Mutating a minibinder against a cupin barrel protein

Target sequence: MAAVERFVIGDAKVWFQRLDQQVHLADVLDKGSGAQMSVGFGRYGKGERNPWKVTYDEALIITKGEFTVDGPDGPVTAHAGEVIYLRANTEVLYQAGEDTELVYVTYPHWLDATEKSAEADRLTEFHPA

Starting binder, 63 residues: RSLESLVREKLREIGYPNARILSIAKGNEVEVDGILYYKVYVLIRDENGKARFEILYILASAL

Folding the sequences together gives this model.
Amino acid sequence: MAAVERFVIGDAKVWFQRLDQQVHLADVLDKGSGAQMSVGFGRYGKGERNPWKVTYDEALIITKGEFTVDGPDGPVTAHAGEVIYLRANTEVLYQAGEDTELVYVTYPHWLDATEKSAEADRLTEFHPA
Amino acid sequence: RSLESLVREKLREIGYPNARILSIAKGNEVEVDGILYYKVYVLIRDENGKARFEILYILASAL
Repeated sequence: MAAVERFVIGDAKVWFQRLDQQVHLADVLDKGSGAQMSVGFGRYGKGERNPWKVTYDEALIITKGEFTVDGPDGPVTAHAGEVIYLRANTEVLYQAGEDTELVYVTYPHWLDATEKSAEADRLTEFHPA
Repeated sequence: RSLESLVREKLREIGYPNARILSIAKGNEVEVDGILYYKVYVLIRDENGKARFEILYILASAL
């Protein structure tokens, strides 16, 4: 495993869809990669909404579109080049105002943190696409 | 051998002999010390009904 790696969205070969929505996630770094963080690409169709509770810290780097995270202090909206940060144990609504691409980075690994939390059953919302 | 049977064997090895498999996604090939594996994503419910998302490495030559 290289000490320094570069990823583009085309490197993401395995995508998971949430339910039947236009919400797709693909990890490019995960627990199996030896990394301390999960890193992945996300795609939201315009108008998609995803209620979620983060059990990890998350940075969302918007690369295309308009993305809103509506949490306890009201909505926070970002466009390409902007970052939204979520602190662990925050209940949010993810919303895409436009077709959106983003990078997500989580610490610890979001799959592990979710699995070890009261939110574990939410993992069954994702399936290979 | 089928991917599912290999996944069940691996799940048994890591402590989930009675898990119910909800989904399997075969990922990219990964080479470790000259040996080729598939990275496989497996969603299960364990014997207590708890959802778990496992990342397994399945020997490519076994398929």

The target was a Cupin 2 conserved barrel domain-containing protein from the Terrabacteria group. Its site combined a hydrophobic patch (V14, F16, L111, L123, P128), the acidic residues D30, E115 and D121, and a loop running through G32 and S33. The starting binder faced it mainly with four strands. Each candidate was made from, and compared with, the best design so far, called the incumbent. All structures and binding changes here were computed, not measured.

1. The model suggested that I24->N left affinity far lower than before. Binder I24, in the first strand, had only grazed target P128, yet the variant had no reliable docked position. So small a contact explains little; asparagine may instead have destabilized the strand, which isoleucine suits better.

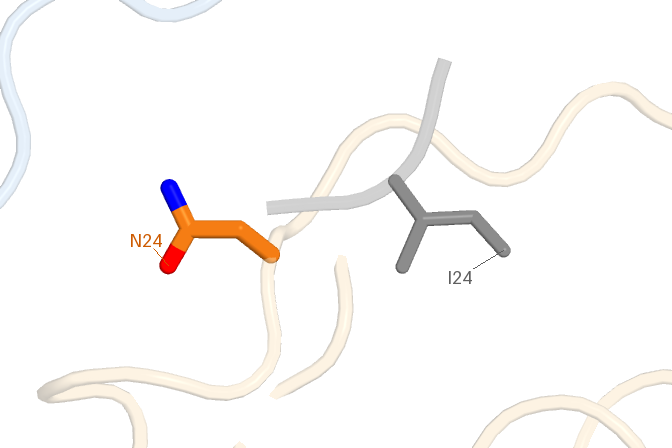
I24->N laid onto the earlier pose, with the old side chain gray and the new one orange; target residues, blue in these close-ups, are too distant to appear. These views use one predicted model apiece and draw its polar contacts as dashes; the text goes by what most predictions agree on, which may be fewer bonds.

2. With L22->R and I55->V, the binder likely ranked far below the incumbent, and its placement became uncertain. Binder L22, in the first strand, had brushed target T124, while I55, in the fourth, had rested against target D30. The added charge or the shortened side chain could have been responsible.

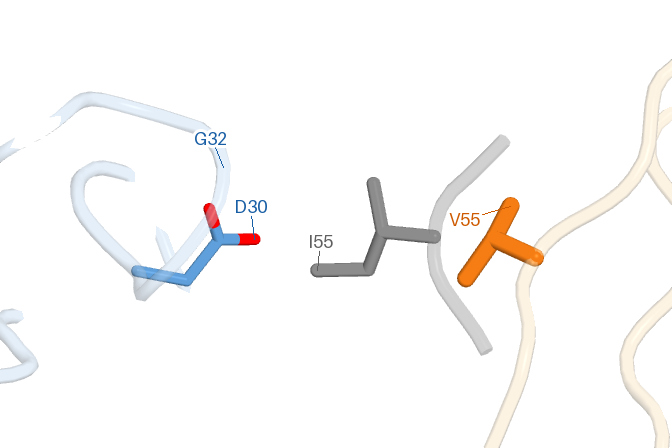
I55->V beside target D30 and G32.

3. When introduced together, A25->M and A51->F severely impaired predicted binding, leaving no dependable model of the complex. Binder A25, in the first strand, had sat against target P128, and A51, in the third, had lain just within reach of target E115, A120, D121 and T124. Either alanine may have occupied a space too tight for its replacement.

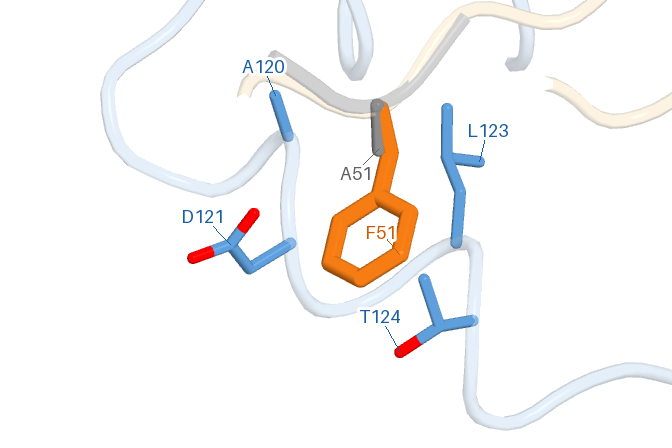
A51->F laid onto the earlier pose, near target A120, D121, L123 and T124.

4. In the variant with L43->K and F53->R, the computed hold on the target was much weaker, with no convincing pose. Binder L43, in the second strand, had covered target L123 and T124. The binder's loop residue F53 had lain against target F16 and L111, its backbone hydrogen-bonded to E115. Both mutations brought charge to a hydrophobic patch, where shedding water was probably costly.

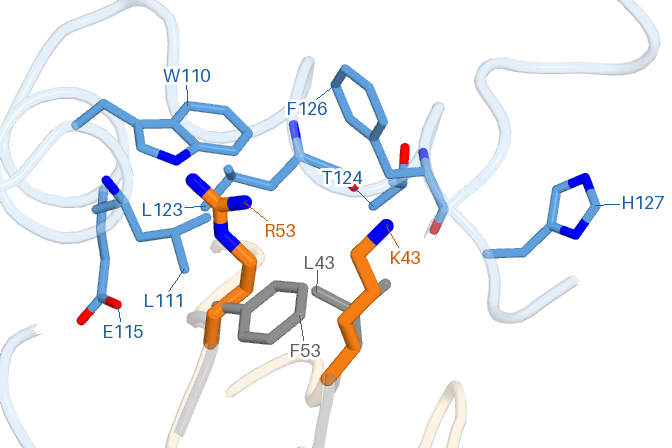
L43->K and F53->R laid onto the earlier pose, among target residues including L111, E115, L123 and T124.

5. With I24->W and E54->Y in place, predicted binding fell sharply, and the binder could not be placed with confidence. Binder E54, in a loop, had sat near the like charge of target E115, so removing it might have been expected to help. Any benefit was perhaps outweighed by the bulk of the new rings, including the one replacing I24 near target P128.

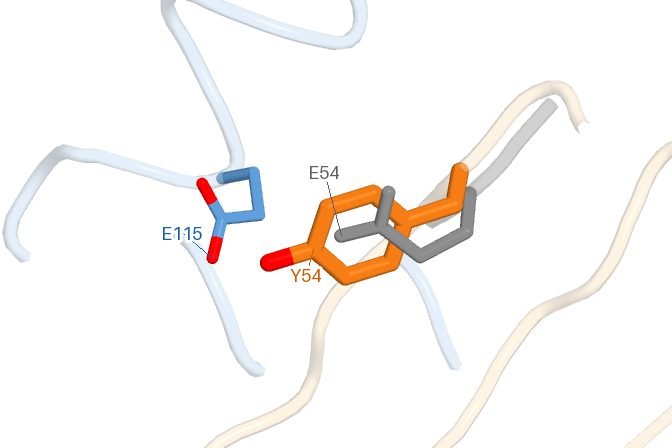
E54->Y beside target E115.

6. The model suggested that Y57->H left affinity higher than before, and this candidate became the incumbent. Binder Y57, in the fourth strand, had hydrogen-bonded to the backbone of target G32. Histidine touched G32 only lightly, but binder K39 gained a hydrogen bond to target S33. The smaller ring may have let the binder settle better against this loop.

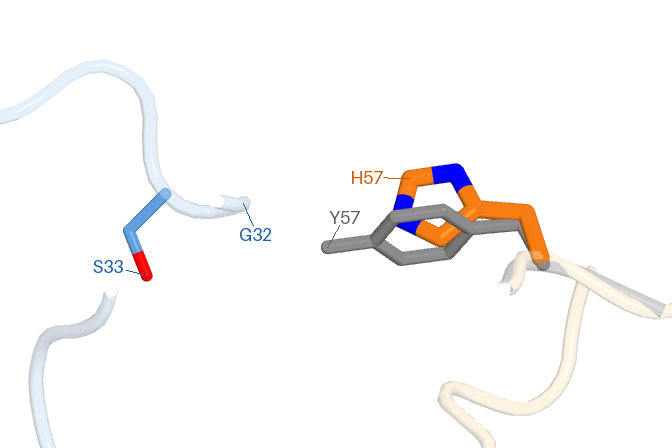
Y57->H near target G32 and S33.

7. With K39->L and I55->V, the binder likely ranked alongside the incumbent, so neither was retained. Binder position 39, in the second strand, traded a salt bridge with target D30 and a hydrogen bond to S33 for packing on G32. Position 55 shifted from target D30 and K31 to K31 and G32. Binder H57 also hydrogen-bonded to the G32 backbone, and A25 reached target V14. The new contacts apparently balanced the lost ones.

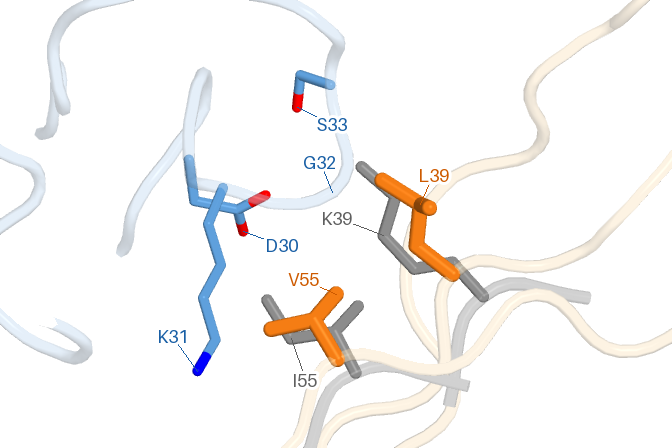
K39->L and I55->V along target D30, K31, G32 and S33.

8. When introduced together, K39->L and E54->P greatly improved predicted binding, and both were carried forward. Binder L39 again exchanged polar bonds for packing on target G32, while P54 removed the negative charge near target E115 and hardly touched it. Binder A25 gained contact with target V14, Y41 moved from V14 to target D30, and binder E31 paired backbones with target M1. Binder K50 and F53 lost hydrogen bonds to target E115 and K31, respectively. Relieved repulsion and a stiffer loop were plausible causes, although proline was never tested alone.

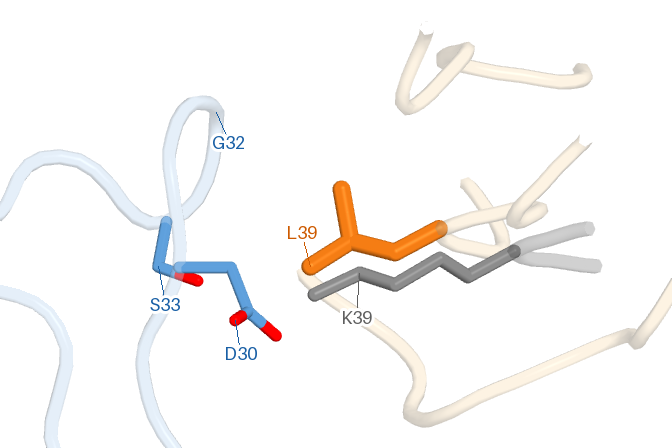
K39->L near target D30, G32 and S33.

9. In the variant with G27->A and L56->Y, the modelled hold on the target was much weaker. Binder G27, in the first strand, had skimmed target K13 and V14, and alanine pressed on V14. Position 56, in the fourth strand, made no lasting target contact either way. The binder's E31 and Y41 lost their contacts with target M1 and D30. The added methyl may have shifted the binder, or tyrosine may have disturbed its fold.

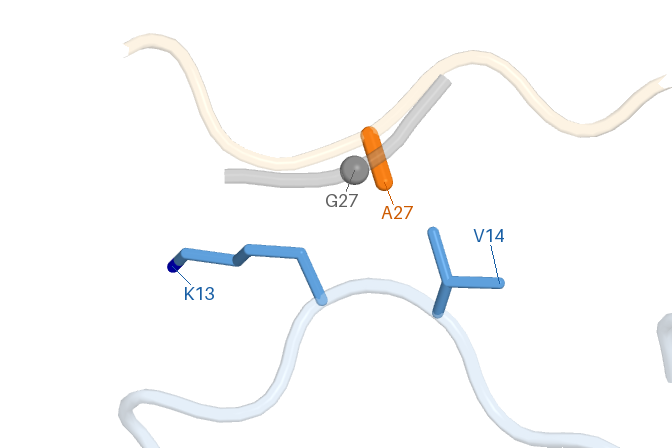
G27->A beside target K13 and V14.

10. With R52->E in place, predicted binding dropped steeply, and no trustworthy pose remained. Binder R52, in the third strand, had lain along target E115 and formed a salt bridge with it. Reversing the charge presumably turned that attraction into repulsion.

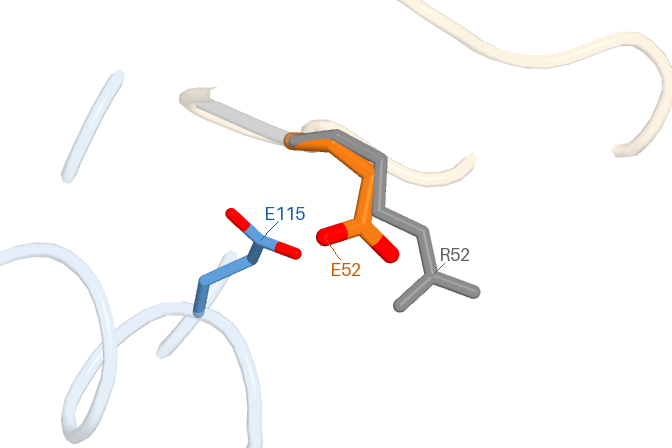
R52->E laid onto the earlier pose, beside target E115.

11. The model suggested that A25->W and H57->T left affinity far lower than before. Binder W25 kept alanine's contacts with target V14 and P128, added F16 and H127, and hydrogen-bonded to the W15 backbone. However, binder T57 lost histidine's packing and hydrogen bond at target G32, and the contacts with target M1 and D30 made by binder E31 and Y41 disappeared. Extra contact in one place may have cost the fit elsewhere, though the two mutations were not separated.

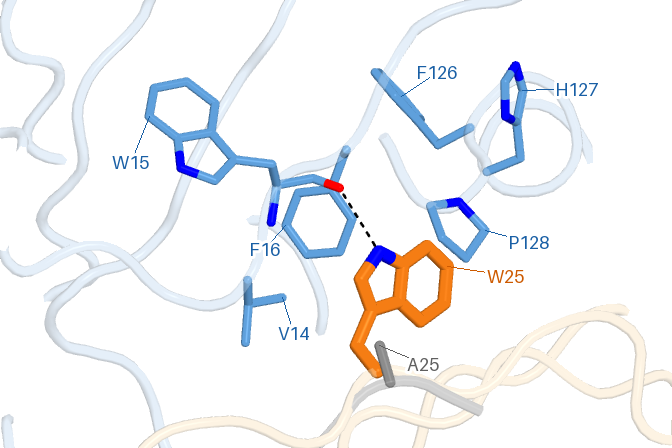
A25->W among target V14, W15, F16, F126, H127 and P128.

12. With L43->W, the binder likely ranked well below the incumbent. Tryptophan left leucine's partners, target L123 and T124, for F16 and P128, and hydrogen-bonded to the F126 backbone. Meanwhile, binder F53 lost its packing on F16, and R52 lost its salt bridge with target E115. The large ring seemed to displace useful neighbors.

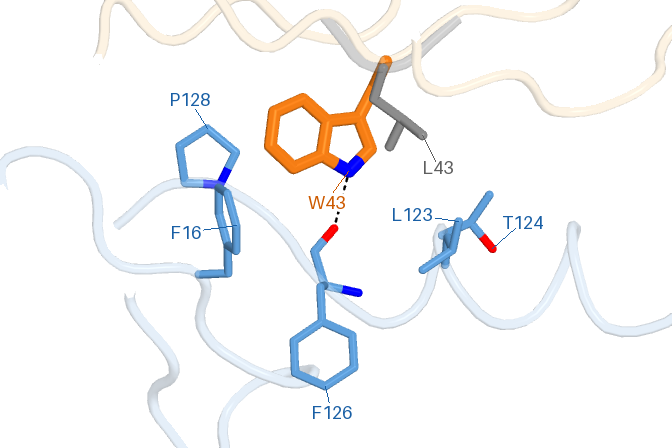
L43->W among target F16, L123, T124, F126 and P128.

13. When introduced into this binder, L43->V strongly impaired predicted binding. Valine kept target T124 but no longer reached L123. Binder L22 gained packing on T124, while binder E31 lost its backbone bond to target M1. Together with the lysine and tryptophan candidates, this suggested that the position needed a hydrophobic side chain of about leucine's size.

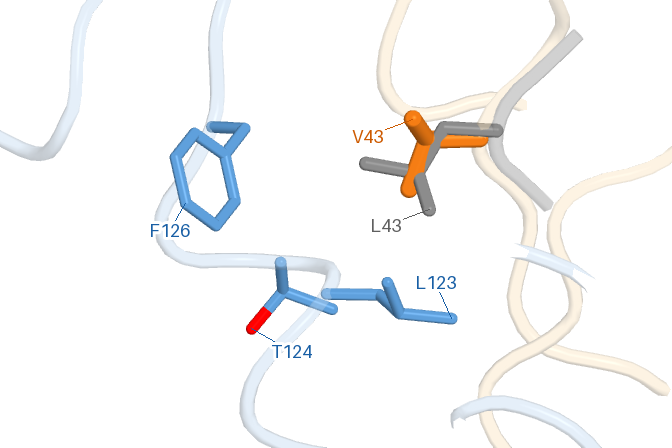
L43->V near target L123, T124 and F126.

14. In the A60->V variant, the computed hold on the target was stronger, making it the new incumbent. Neither residue at this binder loop position touched the target consistently, although binder V30 gained packing on target S33. The effect was probably indirect, and the contacts did not reveal its mechanism.

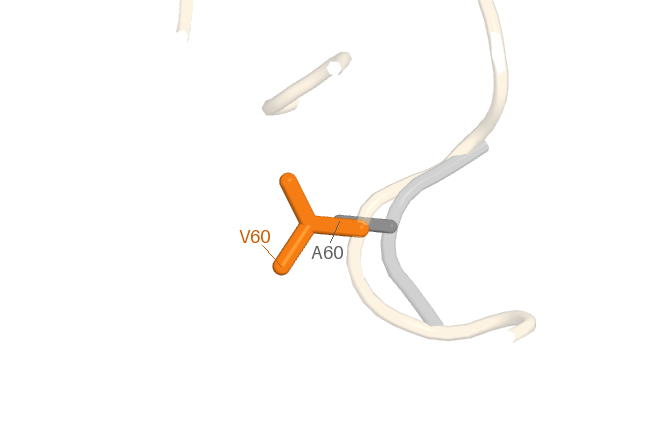
A60->V, with no target residue close enough to be drawn.

15. With L39->M in place, predicted binding stayed about level, and leucine was kept. Both binder side chains rested against target G32. Glycine leaves its backbone exposed, and either nonpolar residue could apparently cover it.

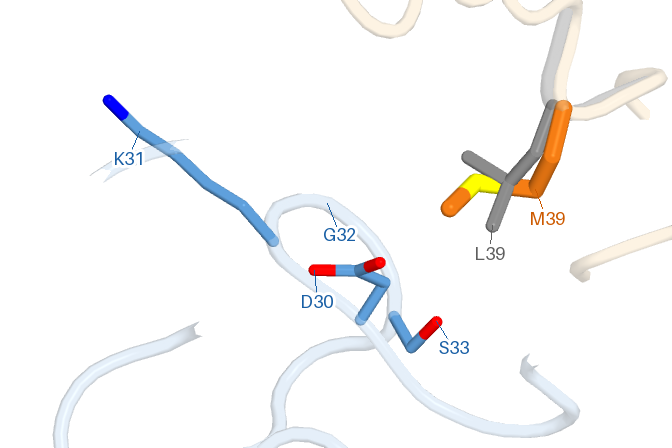
L39->M near target D30, K31, G32 and S33.

16. The model suggested that N28->L left affinity roughly where it was, so the incumbent stood. Leucine at this position in the binder's first strand preserved asparagine's contact with target K13 and added target V28. The extra packing brought no clear benefit.

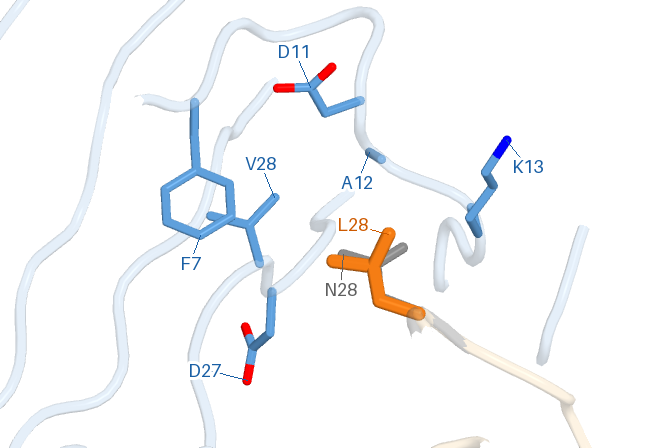
N28->L among target residues including K13, D27 and V28.

The best design carried K39->L, E54->P, Y57->H and A60->V. It had a confidently modelled interface and was predicted to bind far better than the starting binder.

Final sequence: RSLESLVREKLREIGYPNARILSIAKGNEVEVDGILYYLVYVLIRDENGKARFPILHILVSAL

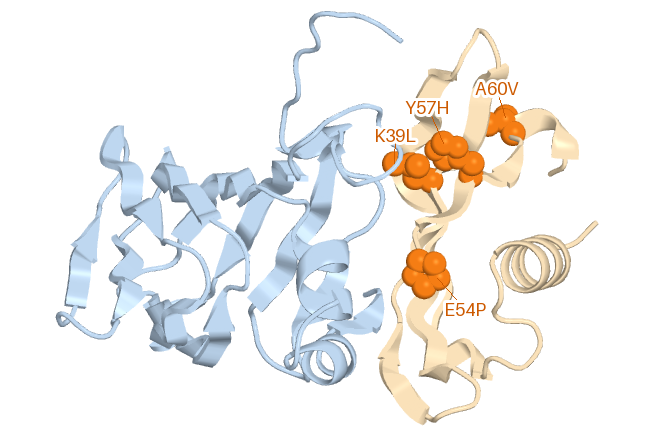
The final complex, with the target pale blue, the binder pale orange and the side chains that differ from the start as orange spheres.

Against this target, the predictions favored a closely fitted hydrophobic center: binder L43 on target L123 and T124, with aromatic Y41 and F53 on target F16 and L111. Beside it, they favored positive charges facing the acidic residues, with binder R52 paired to target E115 and R45, never varied, to D121. At the target's G32 loop, histidine was preferred to tyrosine at binder position 57, and leucine or methionine served at 39. Proline at 54, introduced with L39, and valine at 60 also belonged to the favored design.

The predictions argued against a negative charge at binder position 52, a larger or smaller residue at 43, and asparagine at 24. Evidence from paired mutations, which was less certain, also discouraged charges on the hydrophobic patch and added bulk at binder positions 24, 25, 27 and 51. Additional contacts alone did not ensure better predicted binding, especially when existing ones were lost.